# Side-chain swaps in a minibinder against an OmpR/PhoB-type protein

The binder covered a largely hydrophobic surface of the target, an OmpR/PhoB-type domain-containing protein from Bacillaceae. This surface offered a β-strand available for backbone pairing, helices lined with aromatic and aliphatic side chains, and a more polar rim. The 70-residue minibinder laid its own strand along the target's and set two helices against the neighbouring patch.

Target sequence: MKKKILIYSENGYFTGFTNHILTPHGVEIIRINDFGELKQKIDEANFLAVILDTCVSNDFILKIMGEVKCPLIILDSLQTHISEHFNPSPVIELMSGFSIDKKNFVEIAPSTFFDIGKHCIWKNGEYTPLAIQEFKILYLLYLNINNTVSSEELISYADLTSRASLYVYINALREKVERNPGYPKIIQTKFGKGYIITDQQDSTDKKNESDEFVI

Starting binder sequence: NNNKFTFHVQYDPNSLIGFLKGLIKYFEILIEKIKNDGEDDKEAIEAIKEFVDYLKEQLAEEEALEEAAQ

Here is the predicted structure of the unmutated complex.
């Protein structure tokens, strides 16, 4: 039976490090961002632990404490919110310097591999290095796979100067990872919210492409 | 299954030293939860210990740099 950890997270680093360290050893990390989903998952309860990575109210914490049947870990920042000036680059550099065997070499799409330890893409027998900003963006997107990462978070994490700069690096990444960079399936824009990396084709691929505008 | 199984990890998200301390504490608690769940997860525990040792080395370096900058 596969062991599971449930994380209600607004901080991608605790989720990302937990996933990176434990997934290679048969522990599934389930990340959620919604209280309704959290309560549903707790009622299904077979978790090794539940992690609350947020500045939630004491009333919310007390409700969760009364409902869980497993250890509960609460990640309390010393501030109400993570500062918009928080610079995550040293944390990302820490993770890139820590190697764990084959799990630093991950398939992000058919025949496309991200080598986290060497900061490169391996695709169709070709080895393509990533610029440091490209690596930071891709790594944060991968850590939060199938979950949207805001443009502000990406700009801060990769030490970028603007949304225009982020746009340039996203396009450079698509040239390296996408089968067709002009029609991305891996690194997708979530209009008005940010970017998401997905490890599968989006089943919501609609003919109404005019309903999604790139800003 | 009761209140003694609730753990708080306080951290400073605006400080590399504060963030490293939080990460270390978090993973140290996680080790205890894996051990408490039957101890057949020795590989997972060793992976966390190795990472915690790495984080502690980085924390010591950062603390030495901060001290020297004064």
């Amino acid at each position: 039976m596969k062991k599971k950890i449930l994380i209600y997270s607004e901080n991608g680093y605790f989720t990302g490090f937990t996933n990176h360290i434990l997934t290679p050893h048969g522990v599934e990390i389930i990340r959620i961002n919604d209280f309704g989903e959290l309560k549903q998952k707790i009622d299904e309860a077979n978790f090794l632990a539940v992690i609350l990575d947020t500045c939630v109210s004491n009333d919310f914490i007390l409700k969760i404490m009364g409902e869980v049947k497993c250890p509960l870990i609460i990640l309390d920042s010393l501030q109400t919110h993570i500062s918009e000036h928080f610079n995550p680059s040293p944390v990302i550099e820490l993770m890139s310097g820590f190697s764990i065997d084959k799990k630093n070499f991950v398939e992000i799409a058919p025949s496309t591999f991200f080598d986290i330890g060497k900061h490169c893409i391996w695709k169709n027998g070709e080895y393509t290095p990533l610029a440091i900003q490209e690596f930071k963006i891709l790594y944060l997107l991968y850590l939060n796979i199938n979950n949207t990462v805001s443009s502000e978070e990406l700009i801060s994490y990769a030490d970028l100067t603007s949304r225009a700069s982020l746009y340039v690096y996203i396009n450079a990444l698509r040239e390296k990872v996408e089968r067709n960079p002009g029609y991305p399936k891996i690194i997708q824009t979530k209009f008005g919210k940010g970017y998401i990396i997905t490890d599968q084709q989006d089943s919501t691929d609609k003919k109404n492409e005019s309903d999604e505008f790139v800003i | 299954n009761n209140n003694k199984f609730t753990f708080h990890v306080q951290y400073d998200p605006n400080s590399l030293i504060g963030f490293l301390k939080g990460l270390i504490k978090y993973f140290e608690i996680l080790i205890e939860k894996i051990k408490n769940d039957g101890e057949d997860d020795k590989e997972a525990i060793e992976a966390i210990k190795e990472f915690v040792d790495y984080l502690k080395e980085q924390l010591a370096e950062e603390e030495a740099l901060e001290e020297a900058a004064q």

All structures and changes in binding described here came from computation, and none was measured. Each trial was built on the best design so far and compared with it. Swapped residues always belong to the binder.

Trial 1. The swaps I48->R/F51->Y changed two residues in the binder's second helix. I48 had rested on target L22, and F51 on target F17, I21, M95 and F98. Following these swaps, the complex was predicted to be far less stable, and both were dropped. The variant could not be placed reliably on the target. Burying a charge and a hydroxyl among nonpolar groups was probably costly, although the two effects could not be separated.

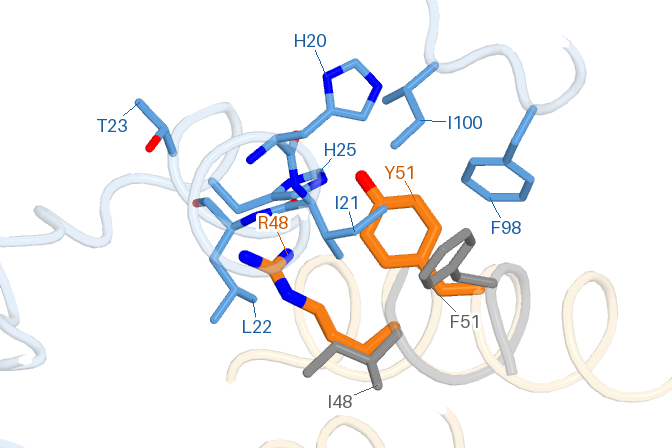
I48->R/F51->Y is overlaid on the earlier pose near target I21, L22 and F98, with old side chains in gray, new ones in orange and target residues in blue. Dashes in these pictures mark polar contacts in a single prediction; the discussion ignores those that don't recur across predictions.

Trial 2. G22->I added a side chain in the first helix, where glycine had only grazed target F14. Here the swap lowered predicted binding, so glycine stayed. Isoleucine reached target F14 and L75, while binder P13 lost contact with target I82. The branched side chain may have needed more room than was available, shifting the binder.

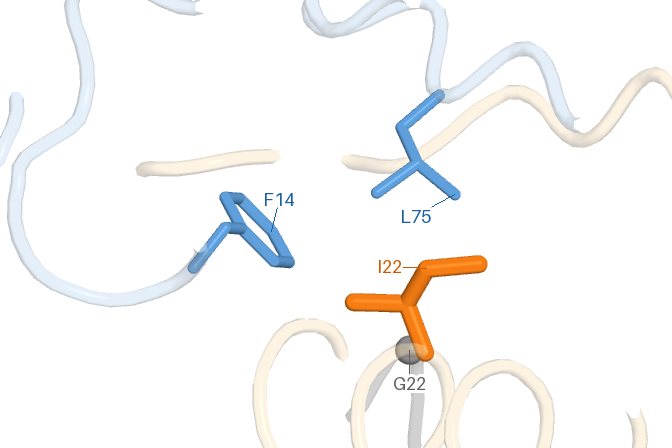
G22->I is shown beside target F14 and L75.

Trial 3. F27->Y added a hydroxyl to a first-helix ring that lay against target F17 and T18. With this swap, the modelled complex seemed far more loosely bound, and phenylalanine was retained. No dependable binding pose emerged. A buried hydroxyl needs a hydrogen-bond partner to replace the water it gives up, and this one may have found none.

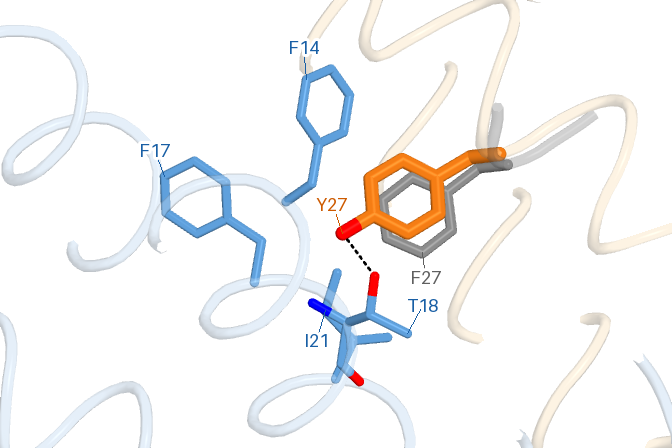
F27->Y appears among target F14, F17, T18 and I21.

Trial 4. A47->L/F51->W enlarged two second-helix residues. A47 had touched target H25, while F51 sat among target F17, I21, M95 and F98. Predicted engagement of the target by this variant waned sharply, and it was set aside. Its position on the target was too uncertain for contacts to be read. Both new residues were hydrophobic, so crowding by either or both was a plausible cause.

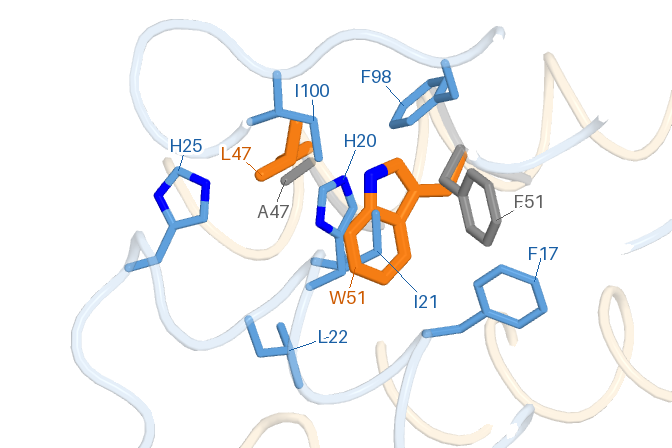
A47->L/F51->W is laid onto the earlier pose near target F17, I21, H25 and F98.

Trial 5. A47->Y changed only the alanine next to target H25. Scoring the swap suggested poorer binding to the target, so alanine remained. Tyrosine spread across target I21, H25, F98 and I100, and binder F7 and F27 picked up target I73 and I21, respectively. These added contacts did not explain the loss, and showed that touching more of the target was no guarantee of a better prediction.

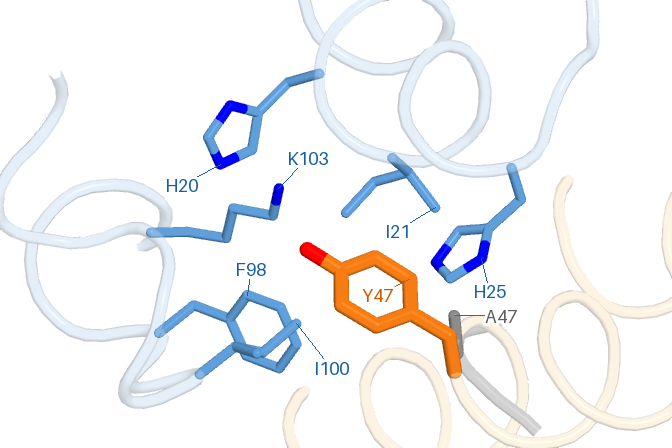
A47->Y is drawn with target I21, H25, F98 and I100.

Trial 6. A44->E put an acidic side chain in the second helix, where alanine had just brushed target L22 and H25. Following the swap, the computed complex was far less stable, and glutamate was rejected. The binder had no well-defined placement. The carboxylate probably faced a spot too nonpolar to make up for its lost water.

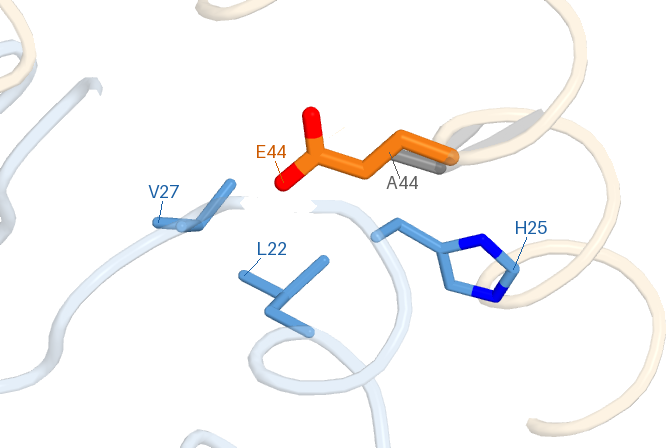
A44->E is superimposed on the earlier pose beside target L22, H25 and V27.

Trial 7. N3->F replaced a loop residue near the binder's N-terminus that had made glancing contact with target M65. Here the swap kept predicted binding about steady and was not adopted. Phenylalanine found no lasting partner, although binder F27 gained contact with target I21. The chain end was perhaps too mobile to hold a ring against the surface.

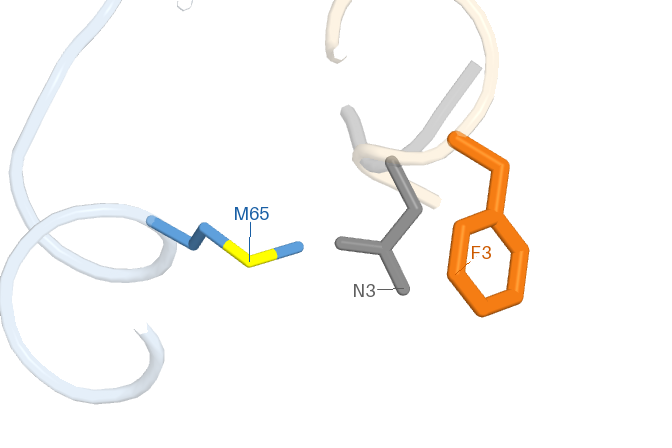
N3->F is shown with target M65.

Trial 8. T6->W placed a large aromatic residue on the binder's strand, where threonine had leaned on target L72 and I74. With this swap, the modelled complex seemed about as tightly bound, and the starting design remained the best design so far. Tryptophan kept both contacts and added target M65. The site evidently had room for a ring, but this one brought no clear benefit.

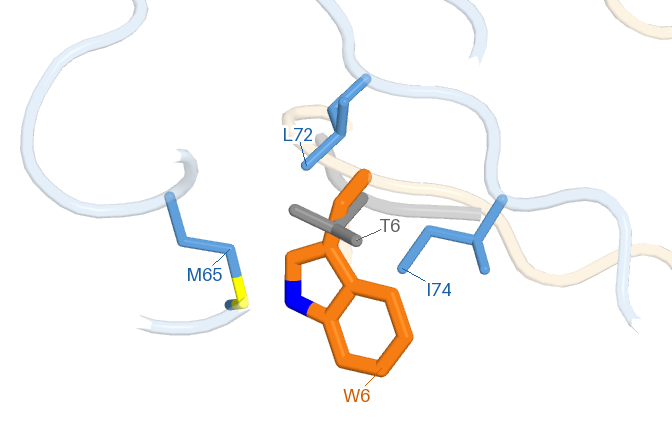
T6->W appears alongside target M65, L72 and I74.

Trial 9. A44->L lengthened the second-helix alanine that scarcely reached target L22 and H25. Predicted engagement of the target intensified, and this variant became the best design so far. Leucine settled against target L22, H25 and V27, while binder F27 gained target I21 and binder K33 gained target L48. Read alongside glutamate in trial 6, this suggested an underfilled space that suited nonpolar bulk but not a negative charge.

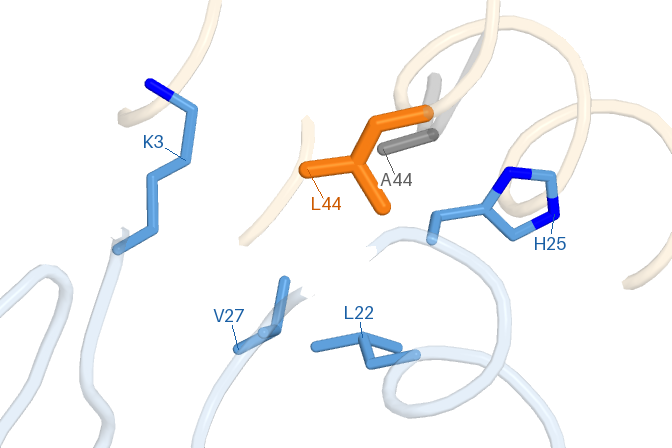
A44->L is drawn among target K3, L22, H25 and V27.

Trial 10. N3->S/Y26->M altered the N-terminal loop and the first helix. N3 had skimmed target M65 and V68. Y26 had contacted target F14, I51, I73 and L75 and formed a hydrogen bond with target T18. Scoring the pair suggested better binding, and both swaps were carried forward. Serine made no steady contact, while methionine nestled against target F14, T18, I51 and I73. The hydrogen bond disappeared, as did contacts of binder Q10, Y11 and F27 with target D76, S77 and F17, respectively. Flexible methionine may have fitted with less strain than a rigid ring, but this trial alone could not assign the credit.

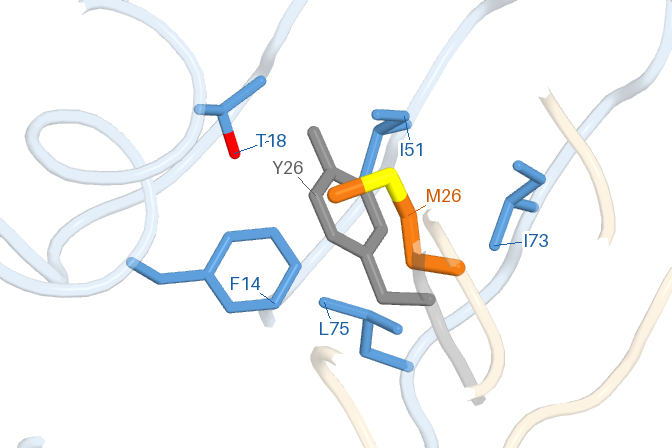
Y26->M is shown amid target F14, T18, I51, I73 and L75.

Trial 11. S3->N restored asparagine in place of a serine that had no regular target partner. Following this reversal, the complex was predicted to be about equally stable, so serine stayed. Asparagine found no consistent contact either. Because M26 was present in both designs, the comparison pointed to Y26->M as the source of the gain in trial 10.

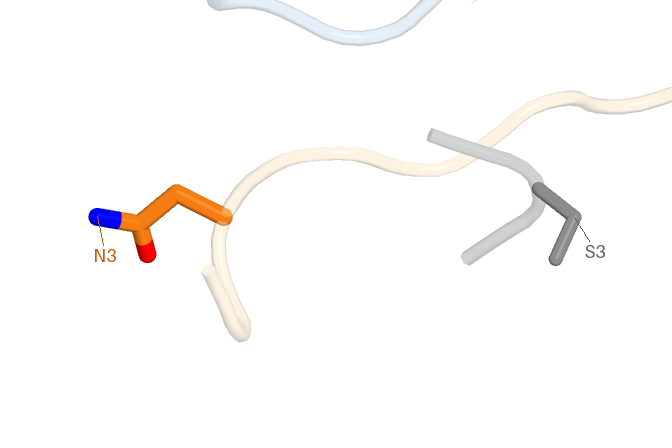
S3->N is shown with the old binder laid onto the new pose and no target residue near enough to draw.

Trial 12. N14->E changed the loop before the first helix. Asparagine had hydrogen-bonded to target Q79 and the backbone of target H81, and touched target I82. Here the swap left computed binding roughly level and was not kept. Glutamate lay against target Q79 and S83 without those hydrogen bonds, and binder P13 lost target I82. Such bonds at the rim may have been worth little because water could replace them.

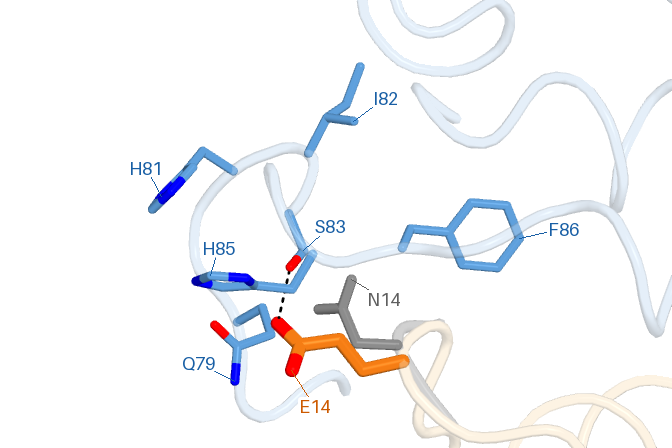
N14->E appears near target Q79, H81, I82 and S83.

Trial 13. N14->R/Q58->I replaced the same asparagine, beside target Q79, H81 and I82, and a second-helix glutamine resting on target L94. With these swaps, the modelled complex seemed about as tightly bound, and neither was adopted. Arginine kept a hydrogen bond to Q79, isoleucine stayed on L94, and binder L16 also reached L94. Both positions appeared tolerant, unless opposing effects had cancelled.

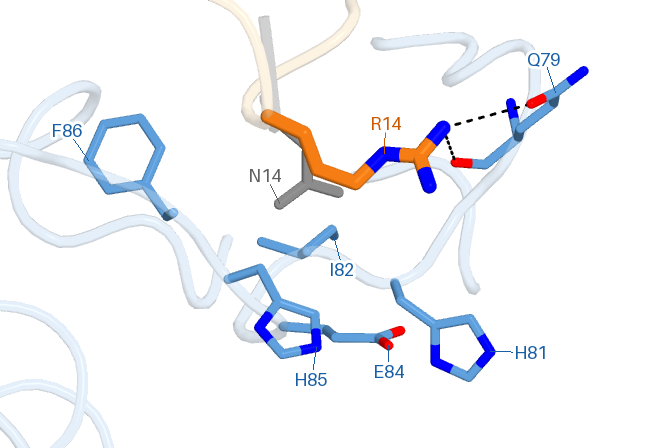
N14->R is drawn with target Q79, H81, I82 and E84.

Trial 14. E39->D shortened an acidic residue in the loop between the helices, where it had formed a salt bridge with target K3. Predicted engagement of the target persisted essentially unchanged, and glutamate was retained. Aspartate made the same salt bridge, while binder P13 lost target I82. The loop could probably present the charge on either length of side chain.

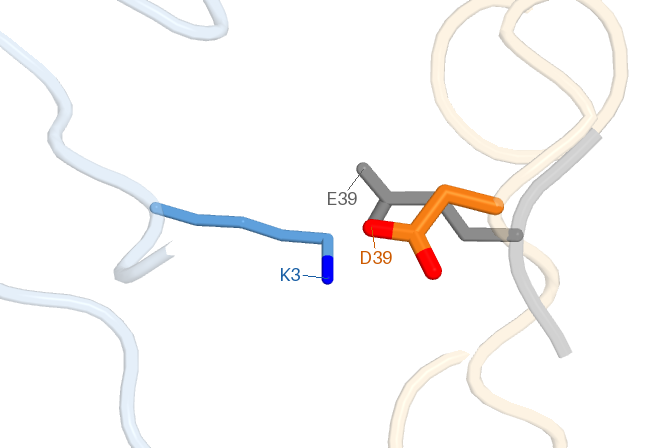
E39->D is shown next to target K3.

Trial 15. L23->M/E50->T changed one residue in each helix. L23 had pressed against target F14 and F17, and E50 had formed a salt bridge with target K102. Scoring the pair suggested much the same binding, and neither swap was kept. Methionine contacted the same two rings, while threonine traded the salt bridge for contact with target F98. One hydrophobic chain seemingly stood in for another, though the individual effects were unknown.

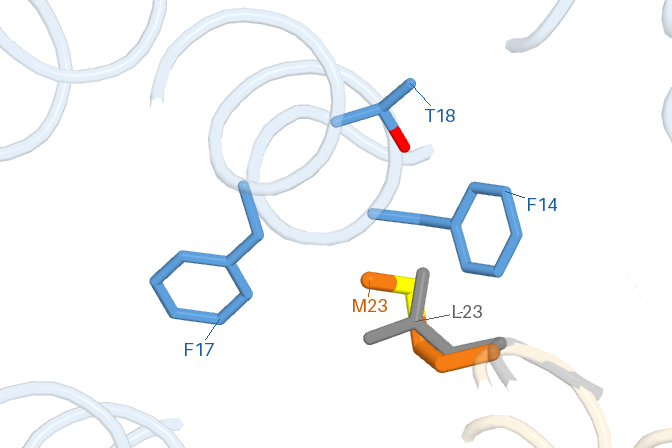
L23->M appears beside target F14, F17 and T18.

Trial 16. F5->K/F27->V removed two aromatic rings. On the strand, F5 had paired through its backbone with target L72, and in the first helix F27 now lay against target T18, I21 and L22. Following these swaps, the predicted complex was less stable, and both were discarded. Lysine preserved the backbone pairing, but valine made no sustained target contact. Among other shifts, binder L44 lost target K3, and binder Y54 lost a hydrogen bond to the backbone of target F98. A gap left at position 27 was the likelier cause, although lysine could have contributed.

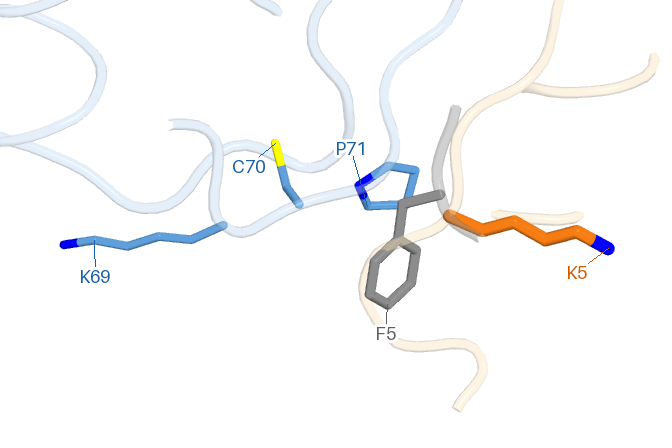
F5->K is drawn near target K69, C70 and P71.

Trial 17. T6->Y replaced the strand threonine, which in the best design so far touched target M65. Here the swap raised predicted binding and was carried forward. Tyrosine spanned target I61, M65, L72 and I74. Nearby, binder F5 gained target P71 and binder Q10 gained target D76 and L78, while a few contacts elsewhere lapsed, including the salt bridge from binder E50 to target K102. Tyrosine may have fitted this site better than tryptophan, which had not contacted I61, but the two were tried in different backgrounds.

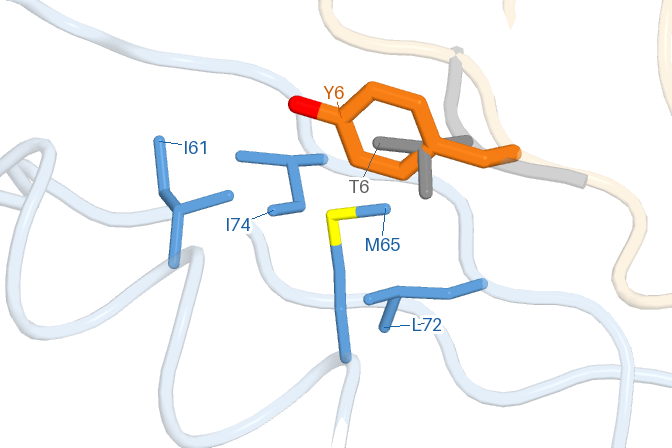
T6->Y is shown with target I61, M65, L72 and I74.

Trial 18. F19->R replaced a first-helix ring surrounded by target Y13, F14, F17, F86 and V91. With this swap, the modelled complex seemed far more loosely bound, and phenylalanine stayed. Arginine kept only F86. Although some polar contacts formed elsewhere, binder Y6 lost target I61, and binder H8 and Y11 lost hydrogen bonds to target D76 and D53, respectively. The aromatic pocket probably accommodated a charge poorly, with the disturbance spreading to the strand.

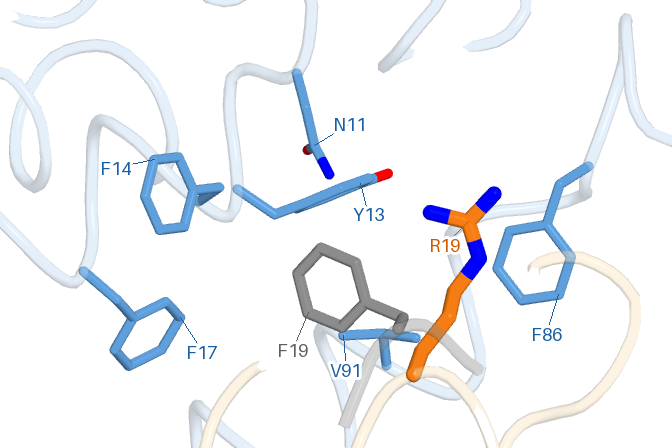
F19->R appears among target Y13, F14, F17, F86 and V91.

The best design overall came from trial 17 and carried N3->S/T6->Y/Y26->M/A44->L, with the serine apparently a passenger. It was predicted to bind far better than the start, and its interface was modelled with confidence.

Final binder sequence: NNSKFYFHVQYDPNSLIGFLKGLIKMFEILIEKIKNDGEDDKELIEAIKEFVDYLKEQLAEEEALEEAAQ

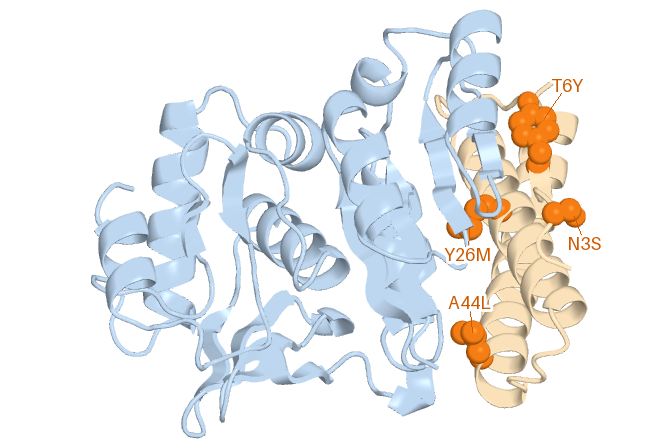
The whole final complex is shown with the target in pale blue, the binder in pale orange and the side chains that differ from the start as orange spheres.

The predictions favored a binder that paired the backbone of F5, F7 and V9 with target L72, I74 and D76, and covered the adjoining surface with well-fitted hydrophobic side chains. On the strand, they preferred tyrosine at position 6, reaching target I61 and M65. In the first helix, they favored phenylalanine at 19 in the aromatic pocket, methionine at 26 against target F14 and I51, and phenylalanine at 27 by target T18 and I21. In the second, they favored leucine at 44 beside target H25 and V27, with I48 and F51 retained, though those two were only changed in paired swaps. Binder positions 3, 14 and 39 tolerated the alternatives tried, as did 23, 50 and 58 within pairs. The predictions argued against charge at 19 or 44, a hydroxyl at 27, and bulky residues in place of G22 or A47, even when the bulk added contacts.